Substitutions in a minibinder against a universal stress protein

The target was a universal stress protein from Pseudomonadota.

Target sequence: MYTKILVPVDGSPTSDRAVAEAAKLAVTCSARVQLLHVLDMTAYANGFEQAAIYFDQIRPHALRAAEELLAKAQAKMAFSGVPIDTELREITGGRVANIIVERALAAGADLIVMGTHGRRGIERMLMGSDAELVARTSPVPVLLVRHPPHA

Starting binder sequence: EDYTIFAFYRPGKGPDSFDFKAIIFKENGSGPAAIIDFDDDEEEVELEVDDDEGTYEVTVKLKADIDKKTLEATIETDESEETYTVPLQKV

A model of the two together, with the target as the first chain:
Amino acid sequence: MYTKILVPVDGSPTSDRAVAEAAKLAVTCSARVQLLHVLDMTAYANGFEQAAIYFDQIRPHALRAAEELLAKAQAKMAFSGVPIDTELREITGGRVANIIVERALAAGADLIVMGTHGRRGIERMLMGSDAELVARTSPVPVLLVRHPPHA
Amino acid sequence: EDYTIFAFYRPGKGPDSFDFKAIIFKENGSGPAAIIDFDDDEEEVELEVDDDEGTYEVTVKLKADIDKKTLEATIETDESEETYTVPLQKV
Repeated sequence: MYTKILVPVDGSPTSDRAVAEAAKLAVTCSARVQLLHVLDMTAYANGFEQAAIYFDQIRPHALRAAEELLAKAQAKMAFSGVPIDTELREITGGRVANIIVERALAAGADLIVMGTHGRRGIERMLMGSDAELVARTSPVPVLLVRHPPHA
Repeated sequence: EDYTIFAFYRPGKGPDSFDFKAIIFKENGSGPAAIIDFDDDEEEVELEVDDDEGTYEVTVKLKADIDKKTLEATIETDESEETYTVPLQKV
């Protein structure tokens, strides 16, 4: 029986579905949940020479949006009575999948529940590269959740 | 759906030319929905968006006005069209 479930979230319909499935499983197992959002700031590092001004304006917005995303995901589970923690991890390089596995281990999670696709656009017909890499490298079971088009 | 847009410009390679950048955030997202670099005063791109109804395309039309220092962004779906005007900031 699982005791601690890590759920990566990114605000997409697929991650919302993963949150819903994780809530059902956590209730059944009397497990705790940690919601994780990985904010990848790498894309903002490219571009104009005055990057510091850029980060002074853009980064506060991105952090606030990420906090709101986590709060909304937590609120979707609140009626379940499941004990829930949240974590926001900001990165400026590396792979999101590696952070997911690292934080699952650090949290003592015995299951990862995640969507098959993130916010990436054109990958809807293939498993997202983060989900694939988590599934291949995770030392704990991974439950992959797909958002069906006509559920 | 609400979007937040930041827009920037700098001198371009030619005389009286400019490079533009628009960063578009969607409500409920922590990262950008798009980062668009362009060097004409108009640009159009298509983005894919996932939501509860599935995956669909959004068209983003950008119009930079260097004299007024504004960027106009029109975001179109099959069902809606929203226009935003934001400051065009020098970097």

All structures and outcomes here were predicted by a model, and none was tested experimentally.

1. Phe8Gln in the binder left predicted binding essentially unchanged. Phe8, on the first strand, had rested against the target's Phe48, Tyr54 and Ile58, whereas glutamine only grazed the target's Ile53 and Ile58. Binder Val91 meanwhile picked up target Gln50. Giving up an aromatic ring so cheaply suggested that it contributed less than its hydrophobic surroundings implied. The starting design remained the running best.

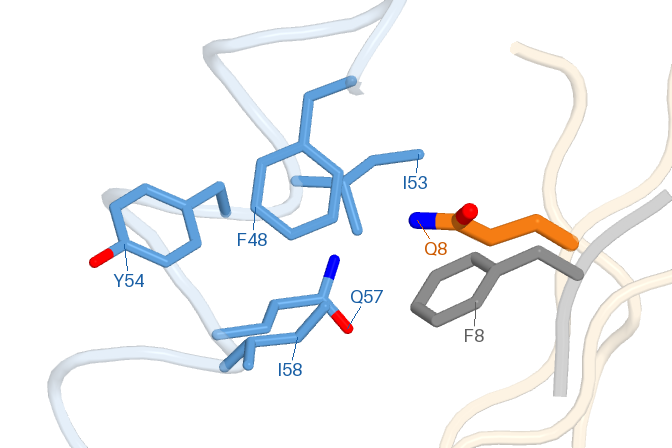
Phe8Gln with target Phe48, Ile53, Tyr54, Gln57 and Ile58, showing the old side chain in gray, the new one in orange and the target's residues in blue. Throughout, dashed lines are the polar contacts of just the one model drawn; only those that persist from model to model count as bonds in the text.

2. With Asp52Val, the design ranked about the same, and the substitution was not kept. This binder loop aspartate had sat near the like charge of target Asp16, and valine replaced that pairing with a nonpolar contact to target Pro13. Any benefit may have been offset elsewhere, since binder Phe25 lost target Ala62 and binder Ile35 lost target Tyr44.

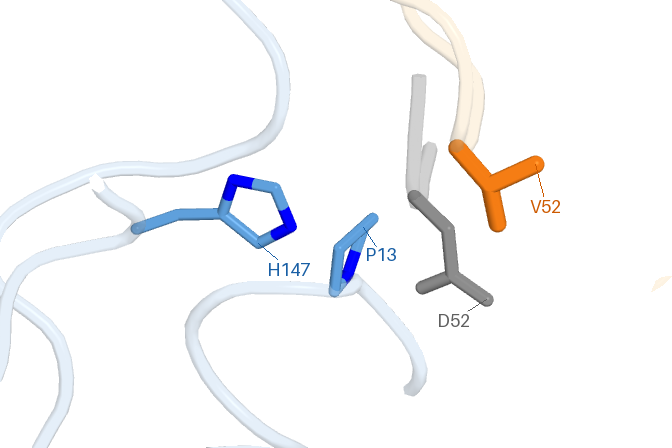
Asp52Val shown with Pro13 and His147 of the target.

3. Phe6Met made no real difference to predicted binding, so the running best stayed as it was. On the binder's first strand, Phe6 had lain against target Ile58 and His61. Methionine retained both and also reached target Gln57, while binder Asp52 gained target Pro13 and binder Phe25 lost target Ala62. A long, flexible, nonpolar side chain could apparently stand in for the ring.

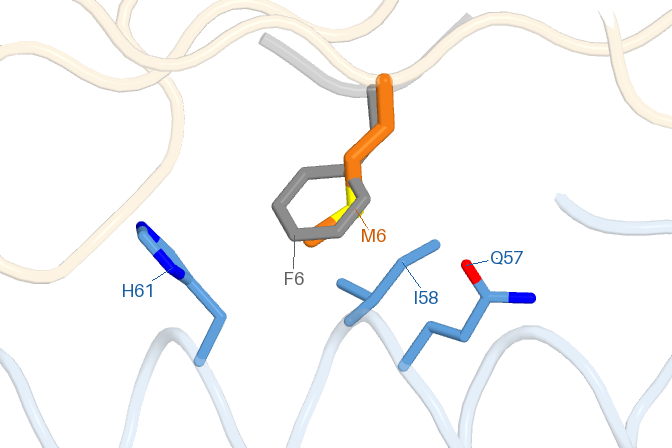
Phe6Met beside target Gln57, Ile58 and His61.

4. Phe6Leu+Phe8Tyr ranked worse and was dropped. The two first-strand phenylalanines had together covered the target's Phe48, Tyr54, Ile58 and His61. The variant could not be placed reliably on the target, so there were no new contacts to interpret. Leucine's shorter reach or tyrosine's added hydroxyl could have been responsible, but this step did not separate them.

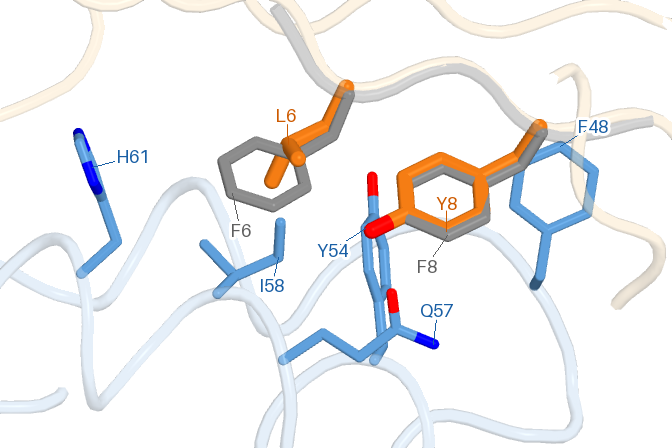
Phe6Leu+Phe8Tyr laid onto the earlier design's pose, with target Phe48, Tyr54, Gln57, Ile58 and His61.

5. After Gln89Ala, predicted binding was about unchanged, and glutamine stayed. This binder loop residue had made a hydrogen bond to target Gln57, which alanine could only brush. Binder Val91 gained a contact with target Ile53. In this design the hydrogen bond seemed dispensable, or else the new nonpolar contact made up for it.

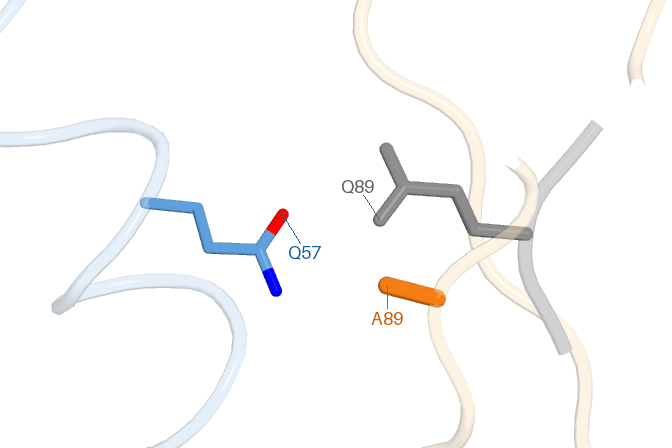
Gln89Ala next to target Gln57.

6. Phe6Lys reduced predicted binding and was discarded. Where phenylalanine had sat against target Ile58 and His61, the lysine variant gave no dependable bound arrangement. Lysine is long and flexible like the tolerated methionine, so the likely difficulty was its charged tip, which is costly to remove from water.

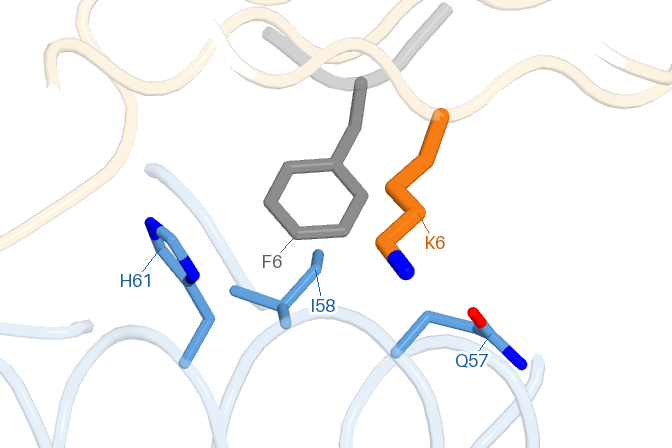
Phe6Lys with the target's Gln57, Ile58 and His61.

7. Phe6Ala ranked worse, leaving the starting design as the running best. The binder's placement was again too uncertain for its contacts to be read. A methyl group probably could not span target Ile58 and His61 as phenylalanine and methionine had, which suggested that this position needed size as well as nonpolar character.

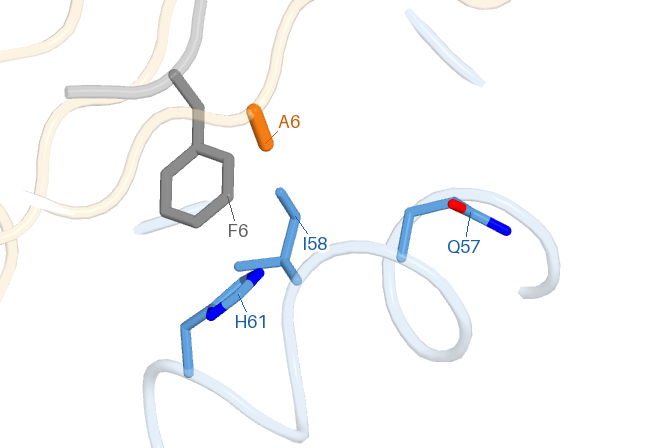
Phe6Ala and target residues Gln57, Ile58 and His61.

8. Gly29Leu improved predicted binding and became part of the running best. The binder's loop glycine had made only glancing contact with target Ala65 and Leu69, while leucine settled against target Arg119. Neighbouring binder Ser30 gained target Ala65, although binder Ile35 lost target Tyr44. Arginine has a hydrocarbon stem that can suit a leucine, so added packing may explain the gain. Replacing glycine may also have steadied the loop.

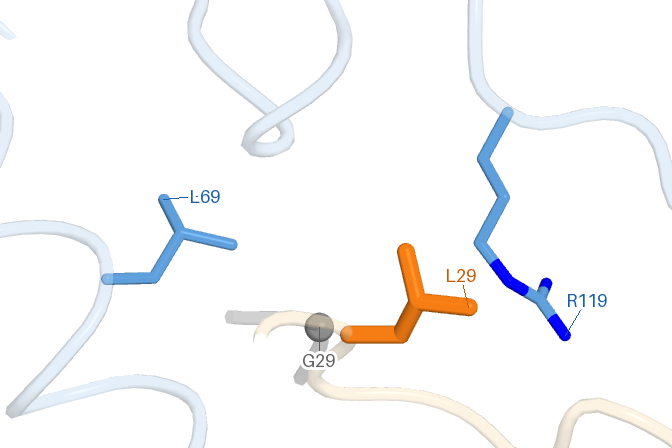
Gly29Leu shown with target Leu69 and Arg119.

9. Phe6Tyr, made on the design carrying Leu29, ranked about level with it and was not adopted. Tyrosine preserved the ring's contacts with target Gln57, Ile58 and His61 and added a hydrogen bond to that histidine. Binder Val91 also gained target Ile53. The extra bond brought no evident advantage, perhaps because a hydroxyl must give up bonds to water to form one at an interface.

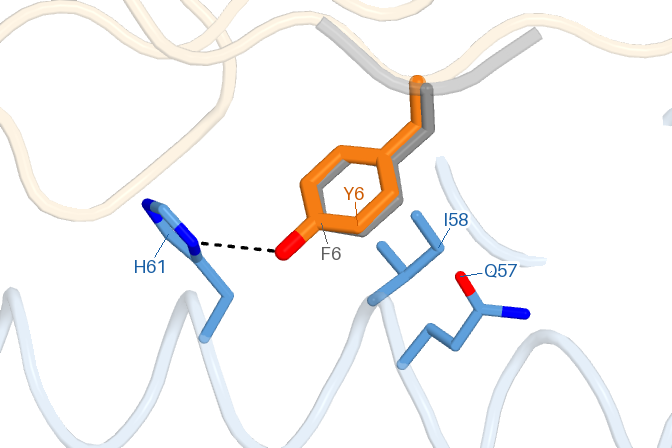
Phe6Tyr alongside target Gln57, Ile58 and His61.

10. The modelled interface deteriorated with Phe25Tyr, so phenylalanine was retained. On the binder's second strand, Phe25 had contacted target Tyr44, Ile58 and His61. Tyrosine kept the first and last of these and formed a hydrogen bond to Tyr44, but lost Ile58. The binder also shifted on the target, and its Arg10 came away from target Phe48. Accommodating the hydroxyl seemed to cost more in overall fit than the new bond returned.

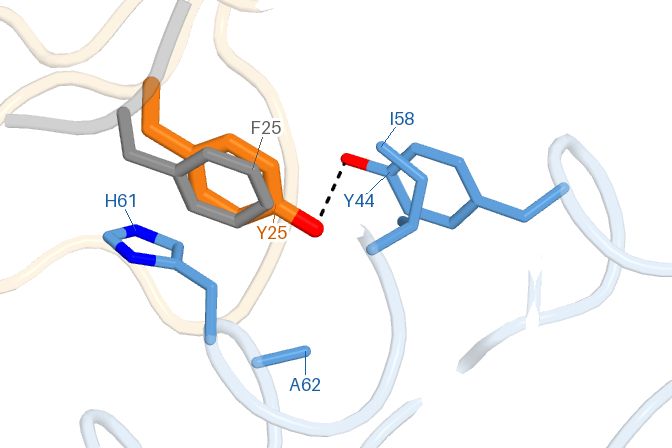
Phe25Tyr among target Tyr44, Ile58, His61 and Ala62.

11. Phe8Met+Gly31Gln ranked far better, and both substitutions were carried forward. Binder Phe8 had contacted target Phe48 and Ile58, whereas methionine lay against target Phe48, Glu49 and Ile53. In the binder's loop, Gly31 had only skimmed target Tyr44 and Arg119, and glutamine now reached the backbone of target Asp40 with a hydrogen bond. Target Glu49 also gained a salt bridge and packing with binder Lys21, plus contact with binder Ile23. In exchange, binder Phe25 lost target Tyr44 and Ile58, and binder Ser30 lost its packing against target His37. Flexible methionine may have made room for Glu49 while glutamine anchored the loop, but neither was tried alone, so the credit belonged to the pair.

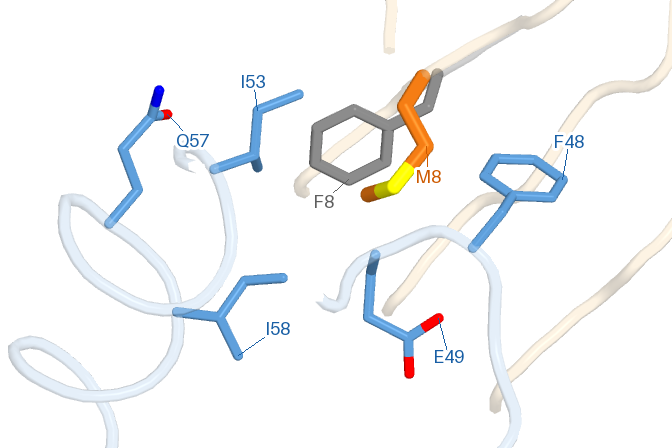
Phe8Met with target Phe48, Glu49, Ile53, Gln57 and Ile58.

12. Predicted binding was sharply reduced by Gln89Lys, which was rejected. Binder Gln89 had rested on target Ile53 and hydrogen-bonded to target Gln57, and lysine kept only the Ile53 contact. Since alanine had given up the same bond harmlessly in step 5, its loss was an incomplete explanation. A charge beside the nonpolar isoleucine may have been unfavorable, or the bond may have mattered more in the rearranged interface.

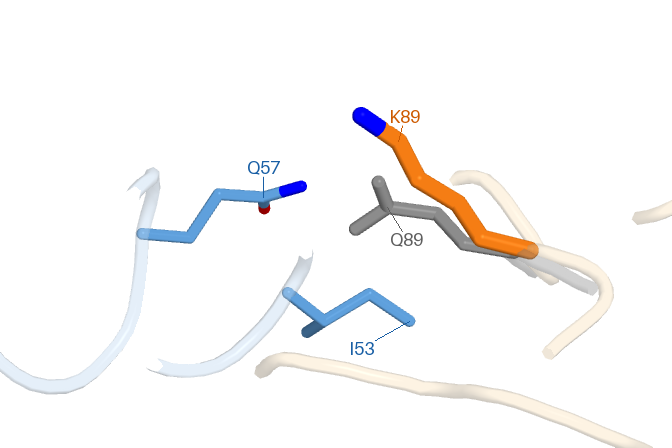
Gln89Lys beside the target's Ile53 and Gln57.

13. Ser30Val ranked far worse than the running best and was not kept. The binder's loop serine had hydrogen-bonded to target His37 while fitting against target Ala65 and Ala66. Valine still met the alanines but had no hydroxyl for the histidine. Farther away, target Glu49 lost its contacts with binder Met8 and Lys21, including the salt bridge. The small polar residue may therefore have helped to seat the binder well beyond its own loop.

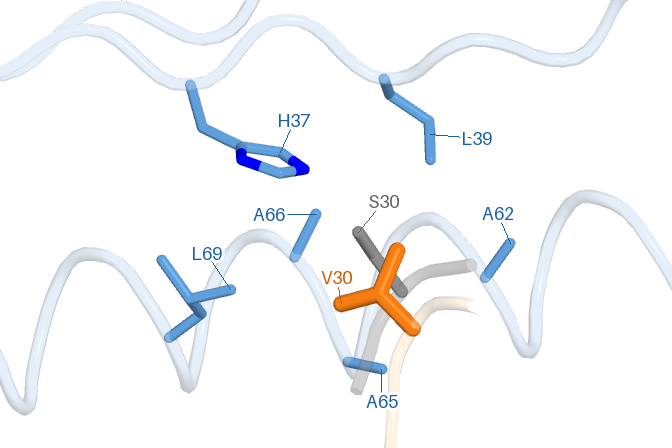
Ser30Val with target His37, Leu39, Ala62, Ala65, Ala66 and Leu69.

14. With Phe6His, the modelled interface deteriorated greatly, and the running best was retained. Histidine kept phenylalanine's contacts with target Gln57 and Ile58 and added a hydrogen bond to Gln57, but it no longer met target His61. The salt bridge from binder Lys21 to target Glu49 also disappeared. A smaller, more polar ring seemed a poor match for this surface, where the tolerated methionine and tyrosine had both maintained contact with His61.

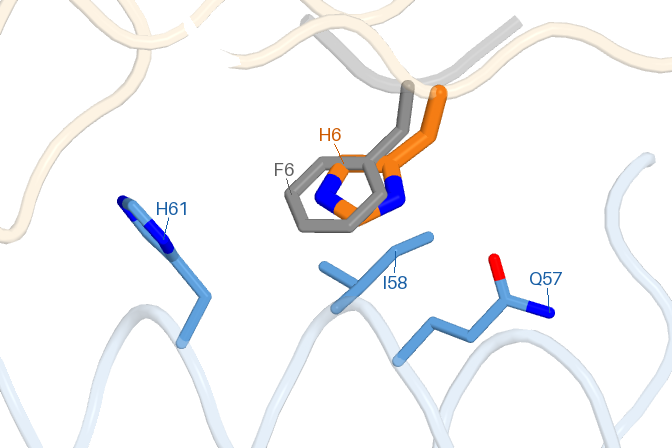
Phe6His shown with Gln57, Ile58 and His61 of the target.

15. Asn28Gly ranked better and joined the running best. Binder Asn28 had hydrogen-bonded to target Lys72 in the starting design, but by this stage it only brushed target Ala65, Glu68 and Lys72. Glycine made similarly faint contact with target Gly11, Leu69 and Lys72. Binder Ser30 regained its packing against target His37, while binder Val91 lost target Ile53. The glycine's own contacts did not explain the gain, though its backbone freedom may have let the loop settle more comfortably.

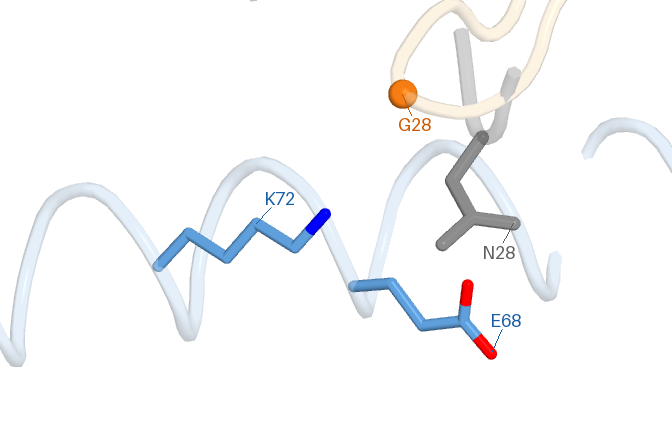
Asn28Gly near target Glu68 and Lys72.

16. Ile23Ala+Gln89Thr reduced predicted binding, and neither substitution was kept. On the binder's second strand, Ile23 had lain against target Glu49 and Ile58, whereas alanine left both and scarcely reached target Tyr44. Threonine at binder position 89 held on to target Ile53 but lacked the hydrogen bond to target Gln57. Binder Ile35 gained target Tyr44, evidently without compensating. Both side chains had been shortened, and either loss of reach could have contributed.

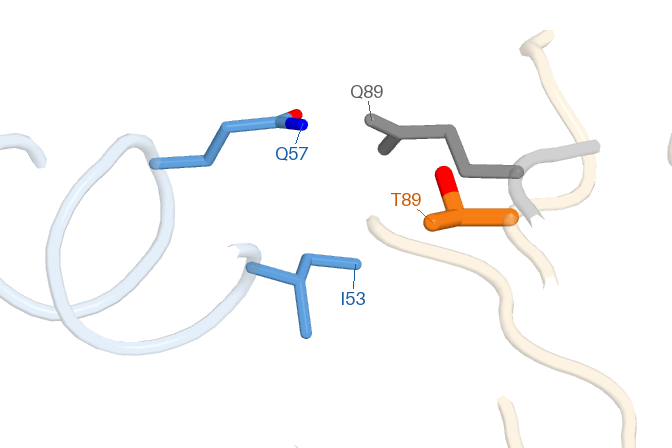
Gln89Thr with target Ile53 and Gln57.

17. Phe6Leu+Gln89Met ranked far worse and was set aside. Leucine kept phenylalanine's contacts with target Gln57 and Ile58 but lost target His61. Methionine lay along target Ile53 and Gln57 without glutamine's hydrogen bond, and binder Ile23 lost target Glu49. The missing His61 contact echoed step 14, but leucine was never tried alone at binder position 6, so the loss could not be assigned to it.

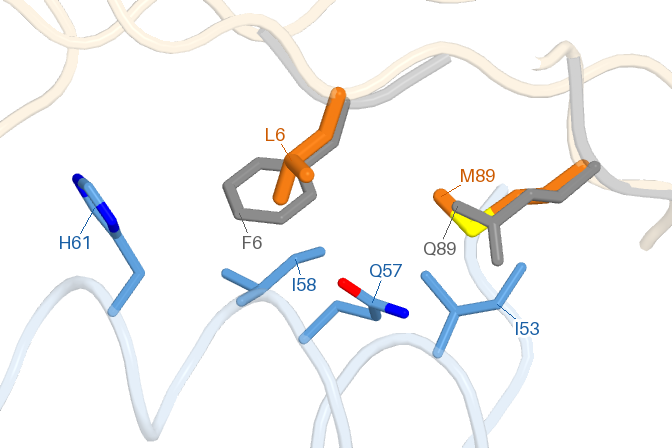
Phe6Leu+Gln89Met with target Ile53, Gln57, Ile58 and His61.

The best design overall came from step 15 and carried Phe8Met+Asn28Gly+Gly29Leu+Gly31Gln. It ranked far better than the starting design, and its interface was predicted with confidence.

Final binder sequence: EDYTIFAMYRPGKGPDSFDFKAIIFKEGLSQPAAIIDFDDDEEEVELEVDDDEGTYEVTVKLKADIDKKTLEATIETDESEETYTVPLQKV

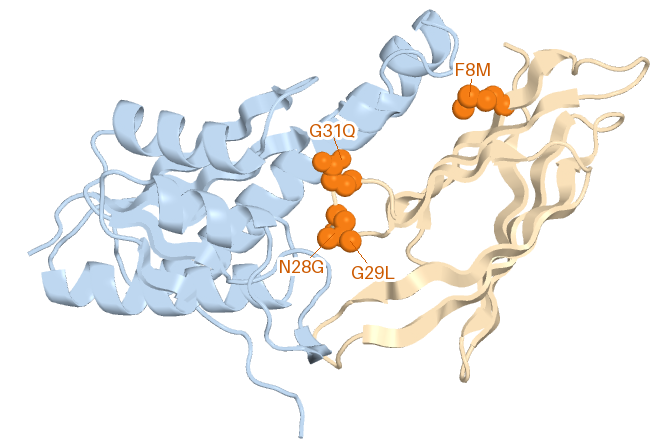
The whole final complex, with the target in pale blue, the binder in pale orange and the side chains that differ from the start as orange spheres.

Against this target, the predictions favored a mostly nonpolar face on the binder's first two strands. Binder position 6 did best with a large, uncharged side chain reaching target Ile58 and His61, and phenylalanine, methionine and tyrosine were comparable there. Binder Thr4 and Phe25 also met target His61, while binder Ile23 covered target Glu49 and Ile58. Around target Phe48 and Glu49, the favored arrangement combined binder Met8 with a salt bridge from binder Lys21, and binder Arg10 and Val91 added contact with Phe48. A further salt bridge, from binder Glu48 to target Arg120, was present but never probed.

Every improvement in predicted binding included a substitution in the binder loop spanning positions 28 to 31. The favored loop had a flexible glycine at 28 and a leucine at 29, which ended up against target Gly11 after first meeting target Arg119. It also had a small hydrogen-bonding serine at 30 for target His37 and, introduced together with Met8, a glutamine at 31 reaching the backbone of target Asp40. At binder position 89, glutamine's bond to target Gln57 made it the safest choice, although alanine was tolerated early on.

The predictions disfavored alanine, lysine or histidine at binder position 6, tyrosine at 25, valine at 30 and lysine at 89, along with the paired substitutions that put leucine at 6 or alanine at 23. An added hydrogen bond was not enough to improve predicted binding at positions 6 or 25, and where it came with the loss of existing packing, the design ranked worse.